Researcher: The target is a post-transcriptional regulator from Vagococcus carniphilus: MTKISRTKRWLLKSVVKDWLNNLASNGYQGVTENDVWEYLCEYRWKKSSPETIALIKEDIEKMTPNEFFDYQQMKAMMTNDCQNIDDLM

The starting nanobody, numbered sequentially, is: EVQLVESGGGLVQPGGSLRLSCVGSGRYFNVAVVGWYRQAPGQEPEFLARIFVLGKTKYADSVKGRFTISRDLAKSTVYLQMDYLKPEDTAVYYCNAKAPFRGINAWGQGTQVTVSS

Folding the sequences together gives this model.
């Protein structure tokens, strides 16, 4: 998992917000800034992040809803459907 | 947190149709994977259909061609259209919503579908 400094996260706050606003305008509301940072640090930049603020900004701006939600599908496929039965009981 | 309410069940003759609704509330419903399952008494729940966030679908072989899952983001509702119903489709039908955000795995309370003459 790649760690991003609080200073970098603060400087990039508007880029993430803009990305989320576009997602929400297509009906996919509810995703938070922290959800995006978890995706970036745990998956997209698992080994390393882009070196500069400018390169990080460009990478976030290129990120598609498909890439983001395909990560969700991958995580869901790791979950056994039969485990949901136990939650009912 | 996500809460789900199923509706649309009832009594229908063989060969008939029903449309089930799963109305979701809460932050993550429109970005959750939603599925339909059914359970007959004494049996484990059976997976029927799943709709992924961006609209991709998956069906169990037992219902492919007869059941259709769909989603209306504006109404926060996922539907299961069931056509050509058979007595073997009699069960309680449940919807389920899963999102990796905050470990959401929510179930509705179910709606009864009964197919008989």
């Amino acid at each position: 998992m790649t760690k991003i400094s609080r200073t970098k996260r603060w400087l990039l706050k508007s880029v993430v917000k803009d990305w989320l606003n576009n997602l929400a305008s297509n009906g996919y509301q509810g995703v938070t800034e922290n959800d995006v940072w978890e995706y970036l640090c745990e998956y997209r930049w698992k080994k390393s992040s882009p070196e500069t603020i400018a390169l990080i900004k460009e990478d976030i701006e290129k990120m598609t809803p498909n890439e983001f939600f395909d990560y969700q599908q991958m995580k869901a496929m790791m979950t056994n459907d039969c485990q949901n039965i136990d939650d009912l009981m | 947190e996500v809460q789900l309410v199923e509706s649309g069940g009832g009594l229908v003759q063989p060969g008939g149709s029903l449309r089930l609704s799963c109305v979701g509330s809460g932050r993550y419903f429109n970005v959750a994977v939603v599925g339909w399952y059914r359970q007959a008494p004494g049996q484990e729940p059976e997976f029927l259909a799943r709709i992924f966030v961006l609209g991709k679908t998956k069906y169990a072989d037992s219902v492919k061609g007869r059941f259709t899952i769909s989603r209306d983001l504006a109404k926060s509702t996922v539907y299961l259209q069931m056509d050509y119903l058979k007595p073997e489709d009699t069960a309680v039908y449940y919807c389920n919503a899963k999102a990796p955000f905050r470990g959401i795995n929510a179930w509705g309370q179910g709606t009864q579908v009964t197919v008989s003459s």

Modeller: All structures and outcomes here are computed predictions, not measurements.

Researcher: The first trial is R27I/L54I/A99G. The binder's Arg27 hydrogen-bonds to the backbone of target Gly30, Leu54 in CDR2 lies against target Tyr28, Pro65, Asn66 and Phe69, and Ala99 has no steady partner. What happens?

Modeller: It scores far below the starting design, with no reliable placement on the target. Removing a hydrogen bond, reshaping a hydrophobic contact or loosening CDR3 could each contribute.

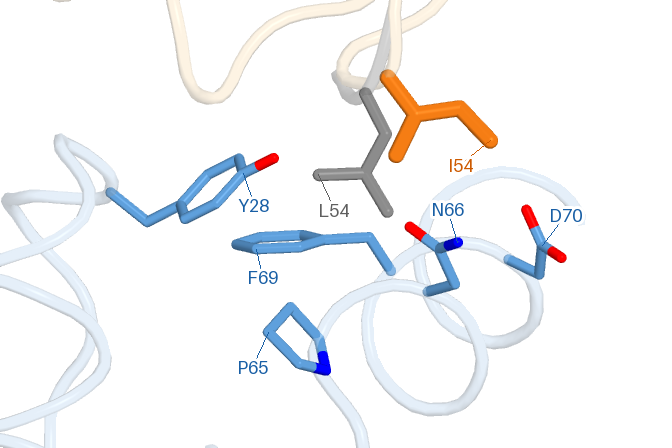
L54I near target Tyr28, Pro65 and Phe69, with the old side chain gray, the new one orange and target residues blue. Only one of the repeated predictions is pictured each time, with dashes for its possible hydrogen bonds; the text counts only contacts that most of the models share.

Researcher: And F52T/P100Q? Phe52 in CDR2 rests on target Gln73, and Pro100 in CDR3 on target Gln72 and Lys75.

Modeller: A large predicted loss, and the binding mode becomes uncertain. Threonine may cover Gln73 poorly, though glutamine's share of the loss cannot be separated.

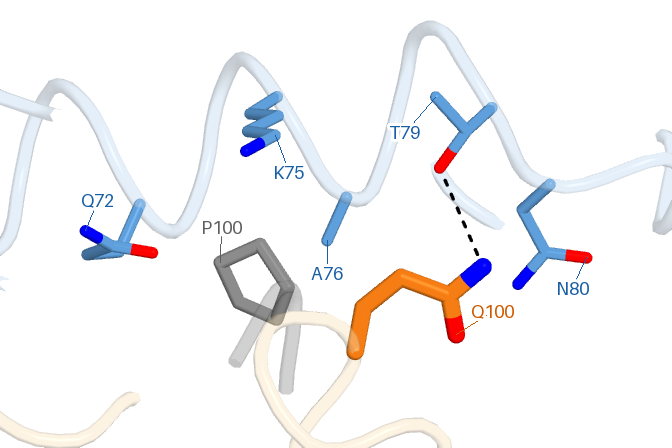
P100Q near target Gln72, Lys75 and Ala76.

Researcher: What about Y28R/V53T/L54H? The binder's Tyr28 touches target Gly30, while Val53 and Leu54 share target Tyr28 and Phe69.

Modeller: This is predicted to be strongly deleterious, leaving no dependable pose. Polar side chains probably suit that aromatic patch badly.

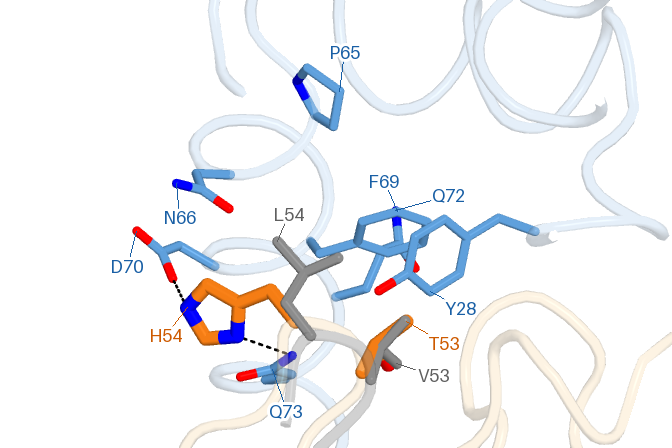
L54H and V53T near target Tyr28, Phe69 and Gln73.

Researcher: Next is V31S/N96R. The binder's Val31, in CDR1, sits against the target's Tyr28, Val31 and Phe69; Asn96 makes no lasting contact.

Modeller: It is expected to be a much weaker binder, and its position is unresolved. Serine would give up nonpolar surface there, although the added arginine may also matter.

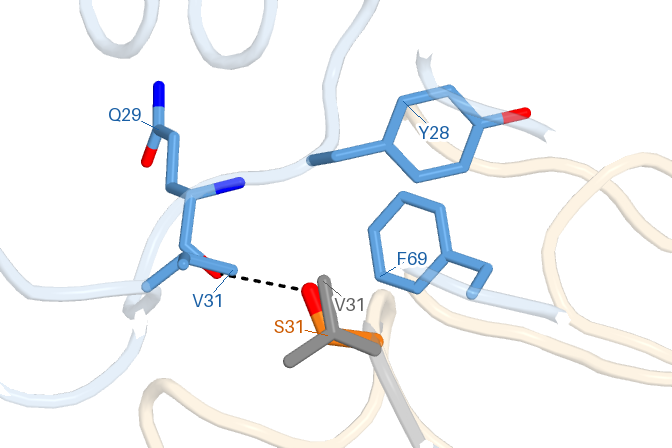
V31S near target Tyr28, Val31 and Phe69.

Researcher: How does N30S/V31T fare? It changes the same valine, plus Asn30, which hydrogen-bonds to the backbone of target Gly27.

Modeller: It scores below the starting design, again without a trustworthy pose. Threonine keeps valine's shape but brings a hydroxyl to a hydrophobic spot, and serine may not reach Gly27.

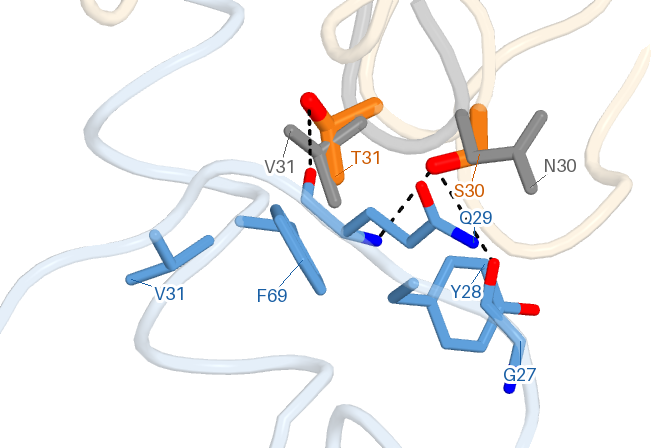
V31T and N30S near target Gly27, Tyr28 and Phe69.

Researcher: Then V33I/A99Y, in CDR1 and CDR3, where neither old residue steadily touches the target?

Modeller: The pair is predicted to stabilize the complex and becomes the running best. Ile33 reaches target Gln72 and Gln73, while Tyr99 leans on target Asp35 and hydrogen-bonds to it. Binder Phe101 adds target Glu38 and Tyr71, though Asn30 loses its hydrogen bond. The larger side chains seem to fill unused space.

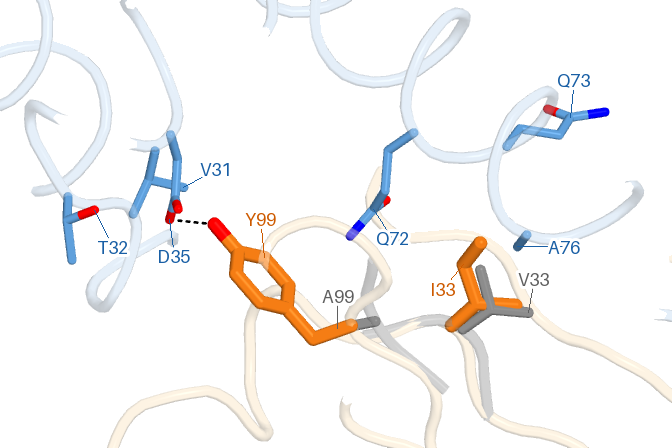
A99Y and V33I near target Asp35, Gln72 and Gln73.

Researcher: On that design, what does V53A/F101M/R102F do? Val53 touches target Tyr28 and Phe69. In CDR3, Phe101 nestles among target Asp35, Glu38, Tyr39, Phe68, Tyr71 and Gln72, and Arg102 forms a salt bridge with Asp35.

Modeller: It scores far below the running best and cannot be placed with confidence. Hydrophobic bulk, a well-surrounded ring and a charge pair all go at once, and any could be responsible.

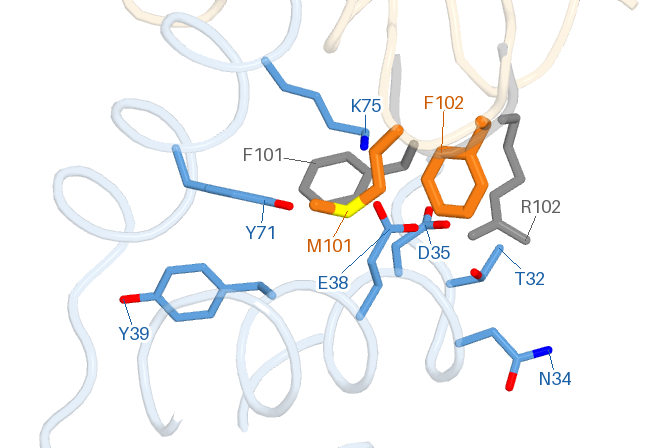
F101M and R102F, laid onto the earlier design's pose, near target Asp35, Glu38 and Tyr71.

Researcher: And N30H/V53W? Asn30 now only grazes target Gly27, Tyr28 and Gln29, and Val53 still meets the aromatic patch.

Modeller: A much weaker binder is expected, with no settled pose. Tryptophan may be too large for valine's space, suggesting that hydrophobicity alone is insufficient.

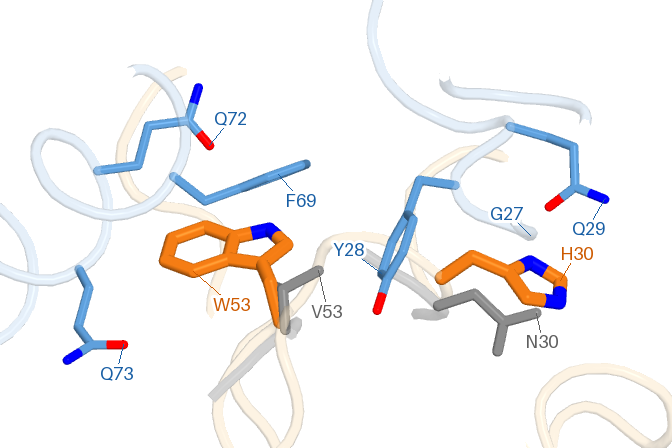
V53W and N30H near target Gly27, Tyr28 and Phe69.

Researcher: Consider V31T/I33L/F52K. Binder Val31 contacts the target's Tyr28, Gly30, Val31 and Phe69, and its backbone hydrogen-bonds to target Gln72. Ile33 touches Gln72 and Gln73, and Phe52 touches Gln73.

Modeller: The predicted loss is large. Thr31 retains only Tyr28 and Phe69, Leu33 switches to target Met77, and Lys52 stays on Gln73. Binder Arg102 gains a hydrogen bond to the target's Gly30 backbone, but Tyr99 stops resting on Asp35. A poorer CDR1 fit is one plausible cause.

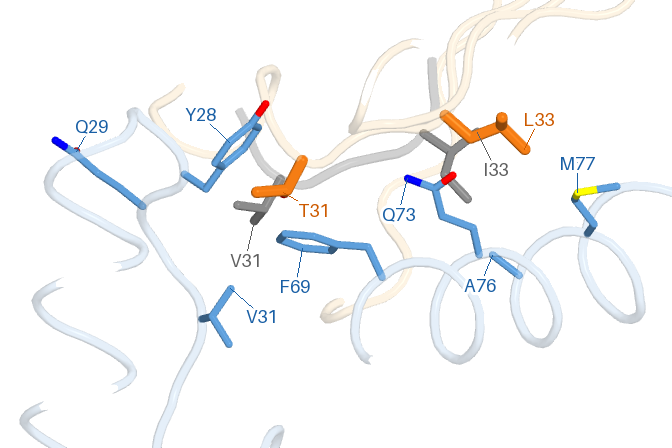
V31T and I33L near target Tyr28, Phe69 and Met77.

Researcher: What of K98R/R102L? These CDR3 residues form salt bridges with target Asp81 and Asp35, respectively.

Modeller: They are predicted to destabilize the complex severely. Arg98 merely brushes target Gln72, Ala76, Thr79 and Asn80, and Leu102 finds no steady partner. Losing the salt bridges probably explains it; keeping the charge at 98 does not preserve the pairing.

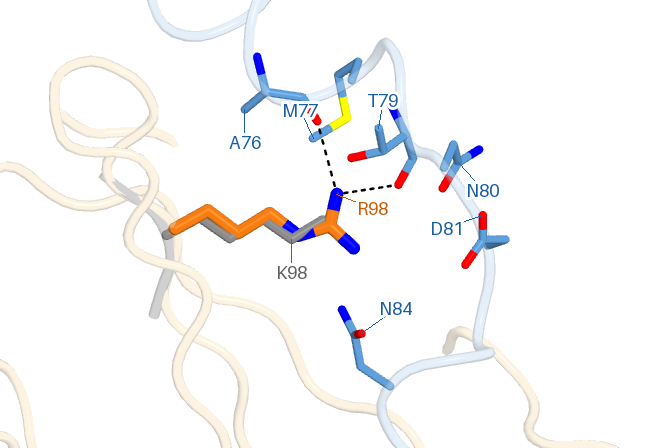
K98R near target Ala76, Asn80 and Asp81.

Researcher: How about V31Y/L54V/F101L? Binder Val31 and Leu54 both meet target Tyr28 and Phe69, and Phe101 lies by target Phe68 and Tyr71.

Modeller: It scores far below the running best, with its docking in doubt. Tyrosine may crowd its site, while the smaller valine and leucine may leave gaps.

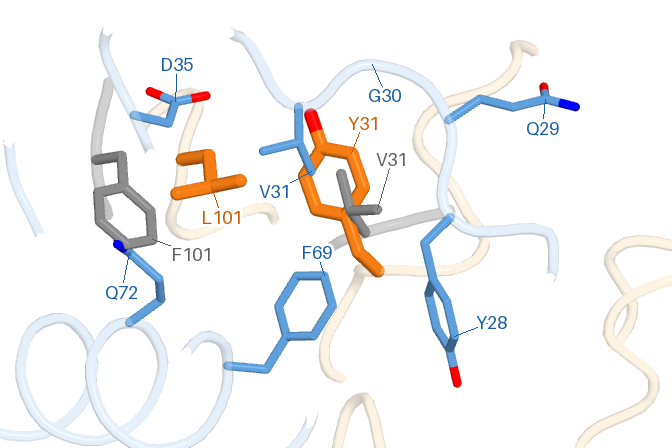
V31Y and F101L near target Tyr28, Asp35 and Phe69.

Researcher: Now I33V/V34I/Y99A. Ile33 touches target Gln72 and Gln73, Tyr99 hydrogen-bonds to target Asp35, and Val34 has no stable contact. The result?

Modeller: A predicted loss. The pose shifts, Val33 keeps only Gln73, and neither Ile34 nor Ala99 engages the target. Binder Asn30 and Val53 gain hydrogen bonds, but Val31 loses its bond to Gln72. This supports the larger residues at 33 and 99 together, without separating them.

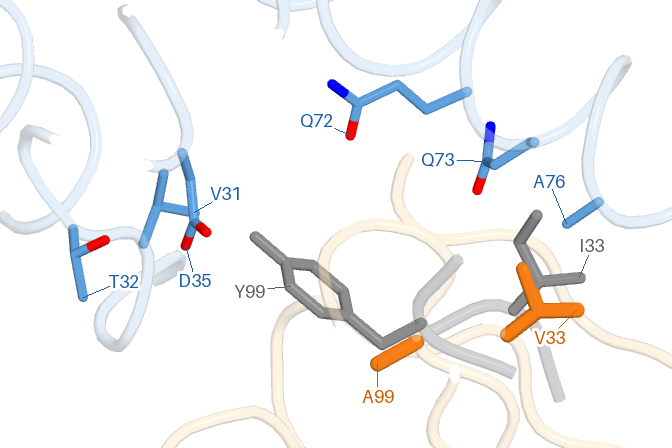
I33V and Y99A near target Asp35, Gln72 and Gln73.

Researcher: And P100G/G103N/I104H, all in CDR3? Pro100 rests against target Gln72, Lys75 and Ala76; the others lack steady contacts.

Modeller: This is predicted to be beneficial and becomes the running best. The Gly100 backbone hydrogen-bonds to Gln72, Asn103 skims target Thr79, and His104 stays free. Elsewhere, Asn30 regains its bond to target Gly27, the Val53 backbone bonds to target Gln73, and Ile33 trades Gln72 for Met77. Glycine's flexibility may let the loop settle, but no mutation is tested alone.

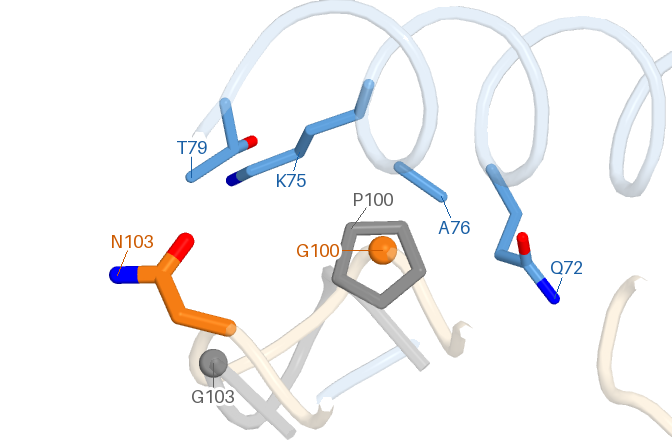
P100G and G103N near target Gln72, Lys75 and Thr79.

Researcher: From there, V53H/N105D? Val53 contacts target Tyr28, Phe69 and Gln73, while Asn105 in CDR3 is only just within reach of target Asn84.

Modeller: That brings a large predicted loss and no credible pose. Every replacement of Val53 so far accompanies a loss, hinting at a snug, nonpolar site, although the new negative charge could also hurt.

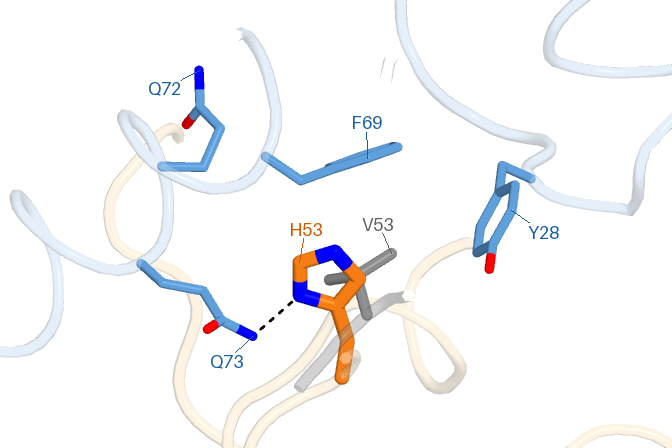
V53H near target Tyr28, Phe69 and Gln73.

Researcher: What about V31Y/I33T/F52D? Binder Val31 lies along target residues 28 to 31 and Phe69, Ile33 touches target Gln73 and Met77, and Phe52 touches Gln73.

Modeller: It is expected to be a far weaker binder, and its orientation is unclear. Tyrosine may again be too bulky, while threonine and aspartate remove hydrophobic cover from the target's helix.

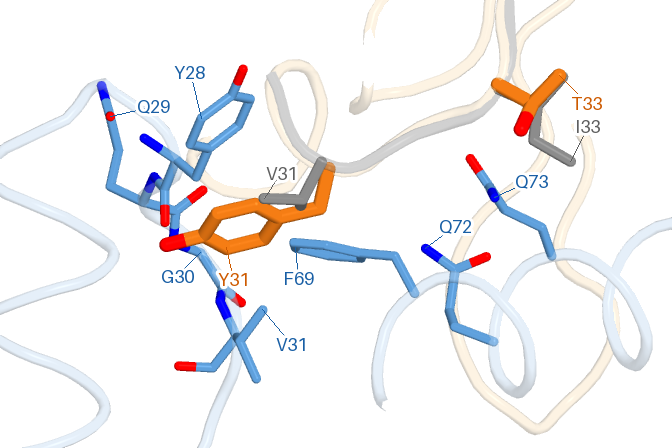
V31Y and I33T, laid onto the earlier design's pose, near target Tyr28, Phe69 and Gln73.

Researcher: And V34I/K56G? Neither Val34 in CDR1 nor Lys56 in CDR2 holds a contact with the target.

Modeller: It is predicted to be about neutral, so the running best stays. Neither new residue engages the target, probably explaining the tolerance, though binder Lys98 picks up target Asn80.

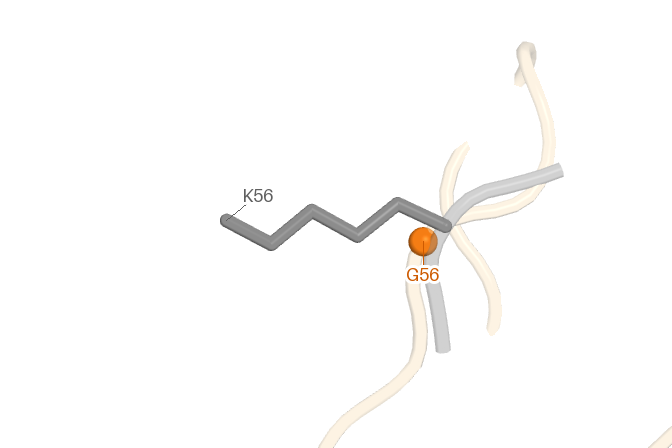
K56G, with no target residue close enough to be drawn.

Researcher: Which design is best overall?

Modeller: The one carrying V33I/A99Y and P100G/G103N/I104H. It scores far above the start and has a confidently predicted interface: EVQLVESGGGLVQPGGSLRLSCVGSGRYFNVAIVGWYRQAPGQEPEFLARIFVLGKTKYADSVKGRFTISRDLAKSTVYLQMDYLKPEDTAVYYCNAKYGFRNHNAWGQGTQVTVSS

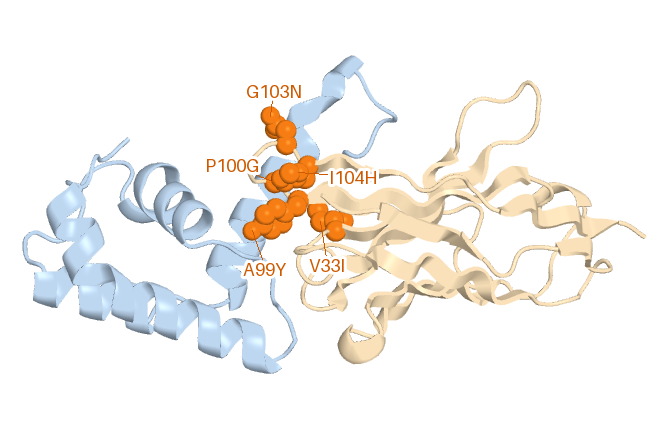
The final complex, target pale blue and binder pale orange, with side chains that differ from the start as orange spheres.

Researcher: What does this target want from a binder?

Modeller: The predictions favor compact hydrophobic side chains against target Tyr28 and Phe69, supplied by binder Val31, Val53 and Leu54. Along the neighbouring helix they favor Ile33 and Phe52 over target Gln73, an aromatic Phe101 beside Phe68 and Tyr71, and a flexible Gly100 whose backbone bonds to Gln72. Target Asp35 suits a hydrogen-bonding Tyr99 and a positive Arg102. Binder Lys98 also seems worth keeping, although it ends up against Ala76 without its salt bridge.

They disfavor polar, smaller or much bulkier residues at binder positions 31 and 53, reshaping Leu54, and removing the rings at 52 and 101 or the charge at 102. Since the mutations always come in groups, each of these preferences is an inference.